User: The target is an exonuclease domain-containing protein from a Pseudomonadales bacterium.

Target sequence: MTILPLFLDIEASSLASASYPIEIAWTKPNNIIESYLISPAGIASWSDWSATAQKLHGISQFQLLEQGKPPRWVVHRMNEQLLGQTLYSDNPDYDTFWLAELYKKSGGLTPNFVIKHIDNVLSELLWPHYPQQTQINQRIKQIKQLAREQANGQHRAAVDVMYLQKLYQLAQSCVADSKLNMIQG

Starting minibinder: MKESEEAREYIKNTFEYMKNIYLQVKKDAKEIIKFLTKSERKKLEKLVKEIQDVIKKYESDPDNPDFDEKDLEEFKKLMREFFKLKEKYLKEL

Structure prediction before any mutation:
């Protein structure tokens, strides 16, 4: 059985130190995406809000109250689905920070999975075909640029997970096609 | 006892979150008033009054929470109607 990578993205109220997660998405086996808004109801410290960030993701604070899941529900769902897994993220430092905040407000669970940078799994695919790390890094940069040019510019967690899936697909295309002179692979 | 304190904190924190949203949106509502029909202006006035009454209910006795999850649901319903008016005319701005 071929094991596929799993991906994660988190949208937040701002980029400040007081920011909190507002939307989360992850993939399951066979690239099925789960996505949830996260309710701030009952959480005093979850009040920081960036109007600039809202223009990008389009989520209102009231929408979070109406449609969001409680943090406790989300972390239980994640631990049920993701036990022992590695999830790949394009921004694991921020995602780890927001994931820690989510779990902290959810009544004592800790993640039973780990987050790593997506470049790790892209590099693993590319390594047999590019002997130097600088060549691998340049190819990853090119793949990310191509995927960004093809993306619709909404900053929603599920959309960003689809972007991560596209990065992996583009890297697979480079590997599967022995004509490595093609930038799109 | 512990459950009562947790429920009280939940209600307090959710109320404060909704009140803060309301104050922000009320400021924006002044910009859309000129686009509202006479009927919609009357509806907006009623919503503002009802929301302010819900806020006063909580704040009249902050040490004694005569304000429960049913009151929170009422606050949420009023806010939903307030948002519908705002969203209907946001693109006119």

Model: All structures and effects of substitutions here are computed predictions, not measurements.

User: Does the Q24S, M79G variant bind more tightly or more loosely than the starting design?

Model: Far more tightly, by prediction. The binder's Gln24 only grazes target Gln61, and Ser24 makes no lasting contact. Met79 rests against target Phe62, which Gly79 hardly reaches. Elsewhere, binder Thr14 gains target Ala41, Ile21 and Phe75 replace Tyr17 and Met18 against target Leu65, and Lys76 leaves Phe62. Removing bulk may let the helices settle differently, though neither substitution is tested alone. Both carry forward.

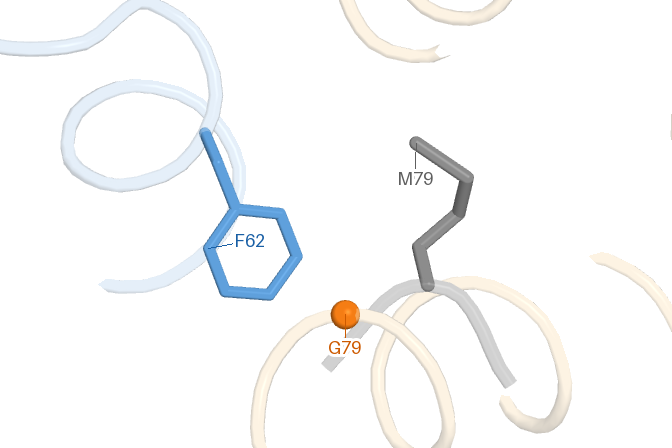
M79G beside target Phe62, with the old side chain gray, the new one orange and the target blue. Only one of the repeated predictions is pictured each time, with dashes for its possible hydrogen bonds; the description keeps to bonds found in a majority of the models.

User: Would Y17L with N20E be a stronger or weaker candidate than the best design so far?

Model: Much weaker, the prediction suggests. On the binder's first helix, Leu17 keeps tyrosine's contact with target Pro40 but trades Gln61 for Leu65. Glu20 leans on target Ser47, which Asn20 only brushes. These small shifts do not explain so large a loss.

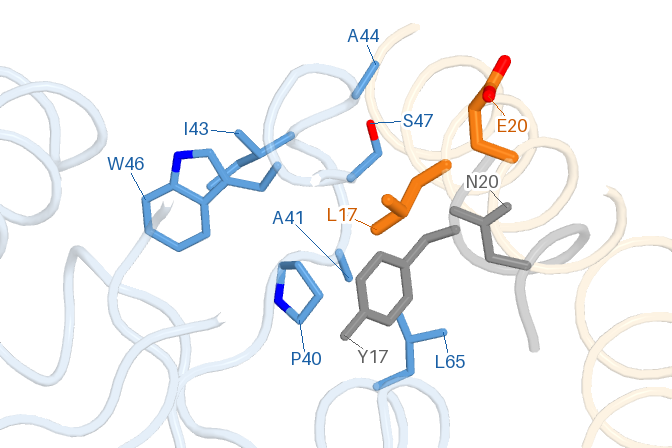
Y17L and N20E near target Pro40, Ser47 and Leu65.

User: Explain whether the E16P, N20L variant gains or loses affinity.

Model: Neither; predicted affinity is about the same. Pro16 gives up glutamate's faint touch on target Ser47, while Leu20 sits against that serine more fully than asparagine does. Binder Tyr17 adds a hydrogen bond to the target's Gln61 backbone. Both substitutions lie at the interface's edge, which may be why the pair is tolerated. Neither is kept.

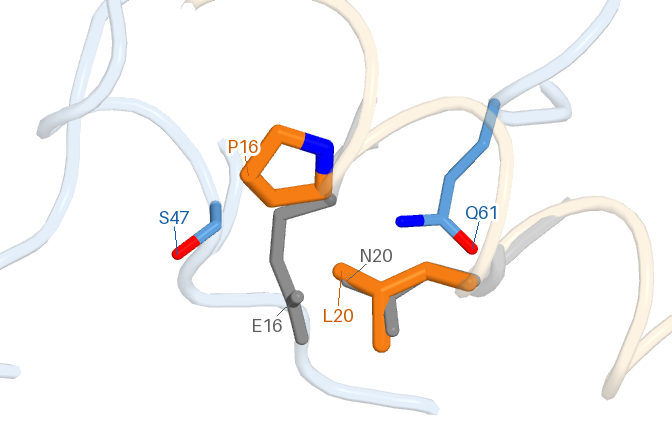
N20L and E16P near target Ser47 and Gln61.

User: Does Y17F with K76R bind more tightly or more loosely?

Model: Far more loosely than the best design so far, as modelled. Phe17 lacks tyrosine's hydroxyl but keeps target Pro40 and Gln61 and adds Leu65. On the binder's third helix, Lys76 lies against Leu65, whereas Arg76 hydrogen-bonds to its backbone and forms a salt bridge with target Glu66. Binder Met18 and Tyr22 gain contacts, but Ile21 and Phe75 lose Leu65, and Arg80 stops packing against Glu66. The new bonds may not repay the disturbed packing.

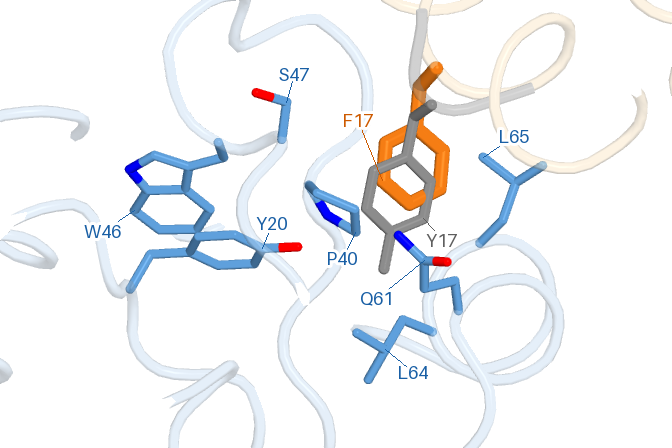
Y17F among target Pro40, Gln61 and Leu65.

User: Would Y17L with Y89F be a stronger or weaker candidate?

Model: Much weaker, by prediction. Binder Tyr17 normally meets target Pro40 and Gln61, while Tyr89 on the third helix has no stable partner on the target. The variant cannot be placed reliably, so contacts offer no explanation.

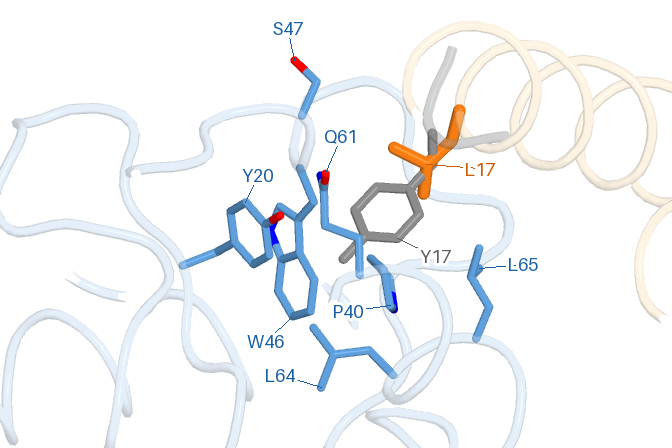
Y17L with target Pro40, Gln61 and Leu65.

User: Does the Y10L, K76E variant gain or lose affinity?

Model: It loses a great deal of predicted affinity. Beforehand, binder Tyr10 covers the target loop at Ala41 and Gly42, and Lys76 meets target Leu65; afterwards, the binding geometry is uncertain. Leucine may cover the loop less well than a flat ring, and Glu76 may repel target Glu66, but the effects cannot be separated.

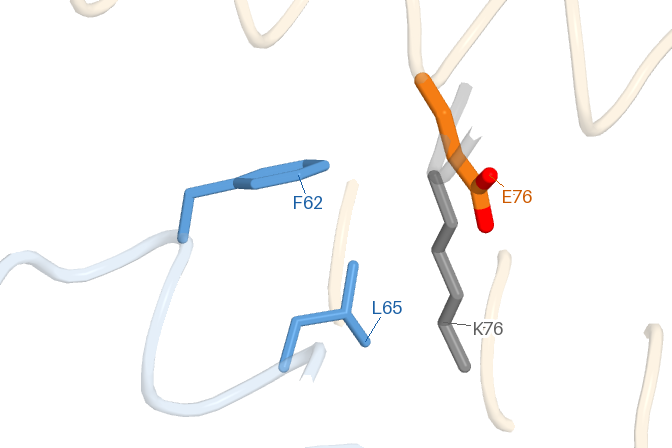
K76E near target Phe62 and Leu65.

User: Is binding tighter or looser with G79L and R80K?

Model: Far looser, as computed. Leu79 presses on target Phe62, which glycine scarcely touches, and Lys80 retains arginine's Phe62 contact and salt bridge to target Glu66. Binder Tyr17 and Met18 return to target Leu65, while Phe75 leaves it and Thr14 loses target Ala41. This resembles the starting arrangement, suggesting that bulk at 79 undoes the improved fit, although lysine may contribute.

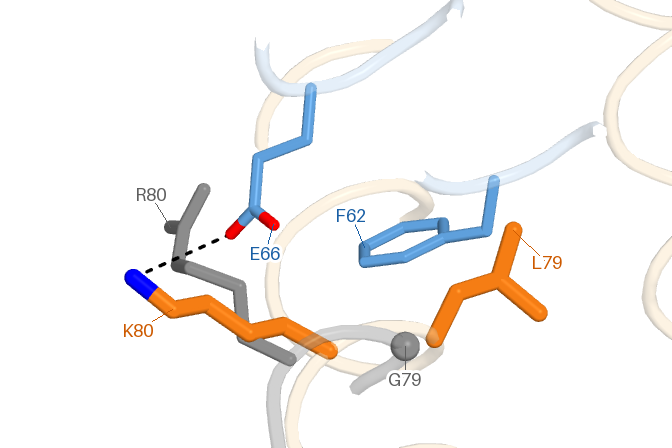
R80K and G79L beside target Phe62 and Glu66.

User: Would R80Y with F83L make a stronger or weaker candidate?

Model: A much weaker one is predicted. Binder Arg80 and Phe83 both lie against target Phe62, and Arg80 pairs with target Glu66. No dependable arrangement emerges for the variant, but tyrosine cannot supply that positive charge and leucine removes an aromatic partner, so either could matter.

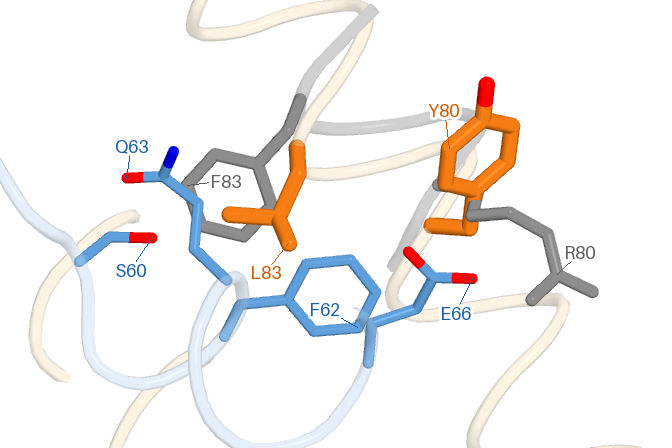
R80Y and F83L, laid onto the earlier design's pose, near target Phe62 and Glu66.

User: Explain whether E16P with Y17L gains or loses affinity.

Model: It gains predicted affinity. Pro16, like glutamate, only skims target Ser47. Leu17 keeps tyrosine's contacts with target Pro40 and Gln61 and adds Ala41 and Leu65, while binder Asn13 gains target Ile43. Leucine's branched, nonpolar side chain appears to fit between the target's loop and helix. Since Y17L fares badly alongside N20E or Y89F, the benefit seems to depend on context, perhaps on proline adjusting the first helix. Both substitutions join the best design so far.

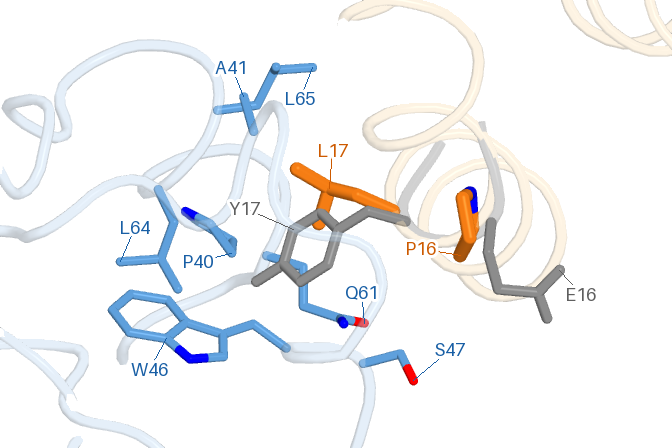
Y17L and E16P near target Pro40, Ala41, Ser47, Gln61 and Leu65.

User: Does the N20Y, R80V variant bind more tightly or more loosely than that design?

Model: More loosely, in the prediction. Binder Asn20 brushes target Ser47 and Gln61, and its tyrosine replacement brushes only Gln61. Val80 still touches target Phe62 and Glu66 but cannot form arginine's salt bridge. That loss plausibly outweighs a new contact between binder Leu72 and target Leu65.

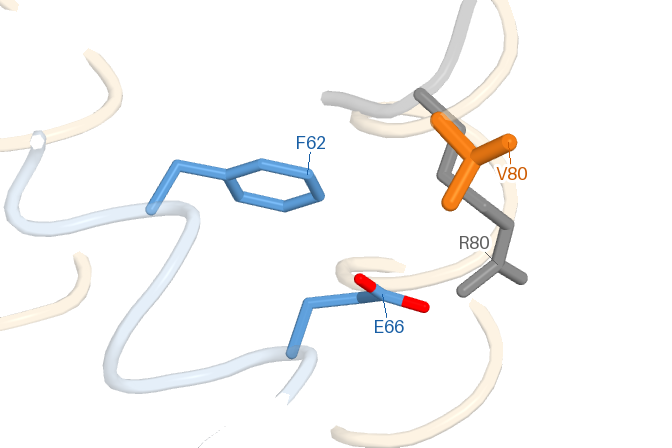
R80V beside target Phe62 and Glu66.

User: Would L17Y with R80I be a stronger or weaker candidate?

Model: Much weaker, as modelled. Tyr17 hydrogen-bonds to the target's Gln61 backbone but loses leucine's contact with Ala41. Ile80 keeps target Phe62 and loses Glu66 entirely, and binder Phe83 comes away from Phe62. The cost may be shared between both helices.

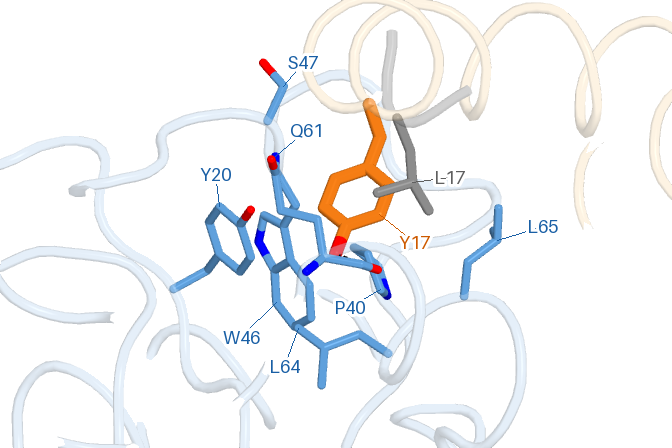
L17Y among target Pro40, Gln61 and Leu65.

User: Does the N13Q, L17E variant gain or lose affinity?

Model: Its predicted affinity falls sharply. Asn13 lies along target Gly42, Ile43 and Ala44; Gln13 stays against Gly42 and hydrogen-bonds with the backbone of the other two. Glu17 hydrogen-bonds to target Gln61 but gives up leucine's contacts with Ala41 and Leu65. Placing a charge in this largely nonpolar patch may cost more than the bonds return.

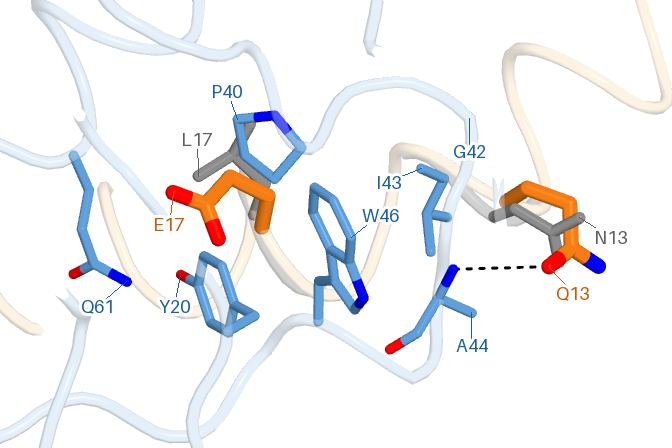
L17E and N13Q near target Pro40, Gly42, Ile43, Ala44 and Gln61.

User: Is binding tighter or looser with L17E and R80M?

Model: It is expected to be far looser. Glu17 hydrogen-bonds to the target's Tyr20 and Gln61, again losing Ala41 and Leu65. Met80 preserves arginine's packing against target Phe62 and Glu66 without the salt bridge. Both Glu17 variants fare poorly, which points against a charge there, though neither isolates it.

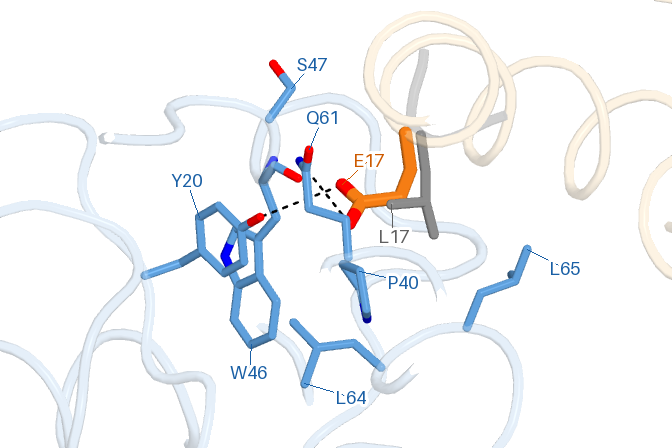
L17E among target Tyr20, Pro40 and Gln61.

User: Would L17Y with R80K be a stronger or weaker candidate?

Model: Weaker, the prediction suggests. Tyr17 again exchanges target Ala41 for a hydrogen bond to the Gln61 backbone. Lys80 keeps target Phe62 and the salt bridge, but no longer packs against Glu66. The drop is smaller than for L17Y with R80I, which differs only at 80, so a positive charge there probably helps.

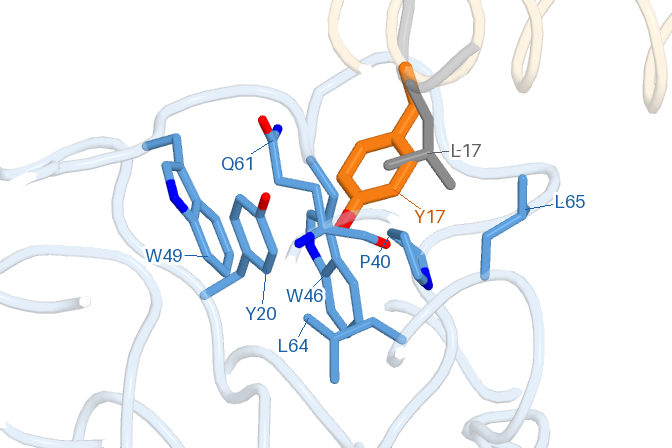
L17Y near target Pro40, Gln61 and Leu65.

User: Explain whether Y10E with I21R gains or loses affinity.

Model: It loses heavily in predicted affinity. Binder Tyr10 covers target Ala41 and Gly42, and Ile21 nestles against target Gln61, Phe62 and Leu65. The variant has no trustworthy placement, but charged side chains probably suit these mostly nonpolar surfaces poorly.

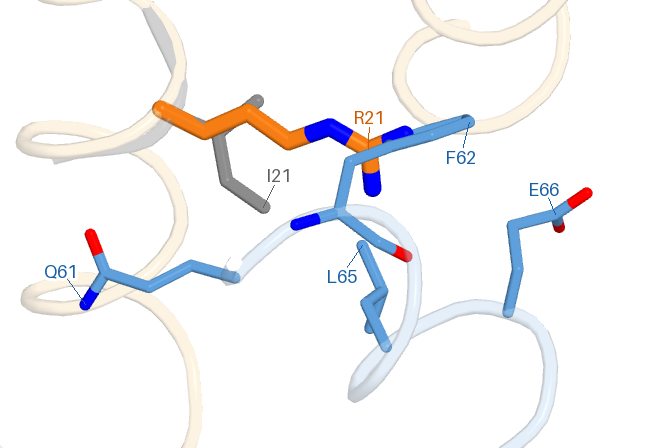
I21R, laid onto the earlier design's pose, near target Gln61, Phe62 and Leu65.

User: Which design is best overall, and what does this target want from a binder?

Model: The best carries E16P, Y17L, Q24S and M79G. It is predicted to bind far better than the start, with a confidently modelled interface.

Its sequence: MKESEEAREYIKNTFPLMKNIYLSVKKDAKEIIKFLTKSERKKLEKLVKEIQDVIKKYESDPDNPDFDEKDLEEFKKLGREFFKLKEKYLKEL

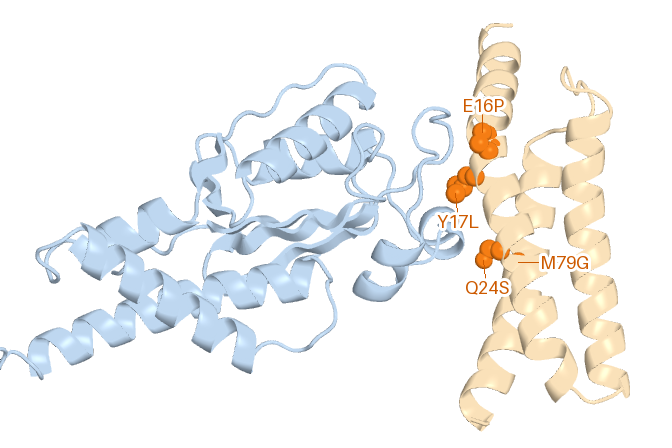
The whole final complex, with the target pale blue, the binder pale orange and side chains that differ from the start as orange spheres.

The predictions favor a binder that spans the target's Pro40 to Ala44 loop and its Gln61 to Glu66 helix. Along the loop, they favor an aromatic binder Tyr10 and small polar Asn13 and Thr14, the latter hydrogen-bonding to the target's Gly42 backbone. In the middle, they favor nonpolar Leu17, when accompanied by Pro16, and Ile21. On the binder's third helix, Phe75 and Lys76 meet target Leu65, Phe83 meets target Phe62, and Arg80 combines packing against Phe62 with a salt bridge to Glu66, while tiny Gly79 appears to leave useful room.

The predictions disfavor variants with charges at binder positions 10, 17 or 21, bulk at 79, or a replacement for Arg80, and extra hydrogen bonds do not rescue those that lose nonpolar packing. Because every variant pairs two substitutions, these preferences for single positions remain inferences.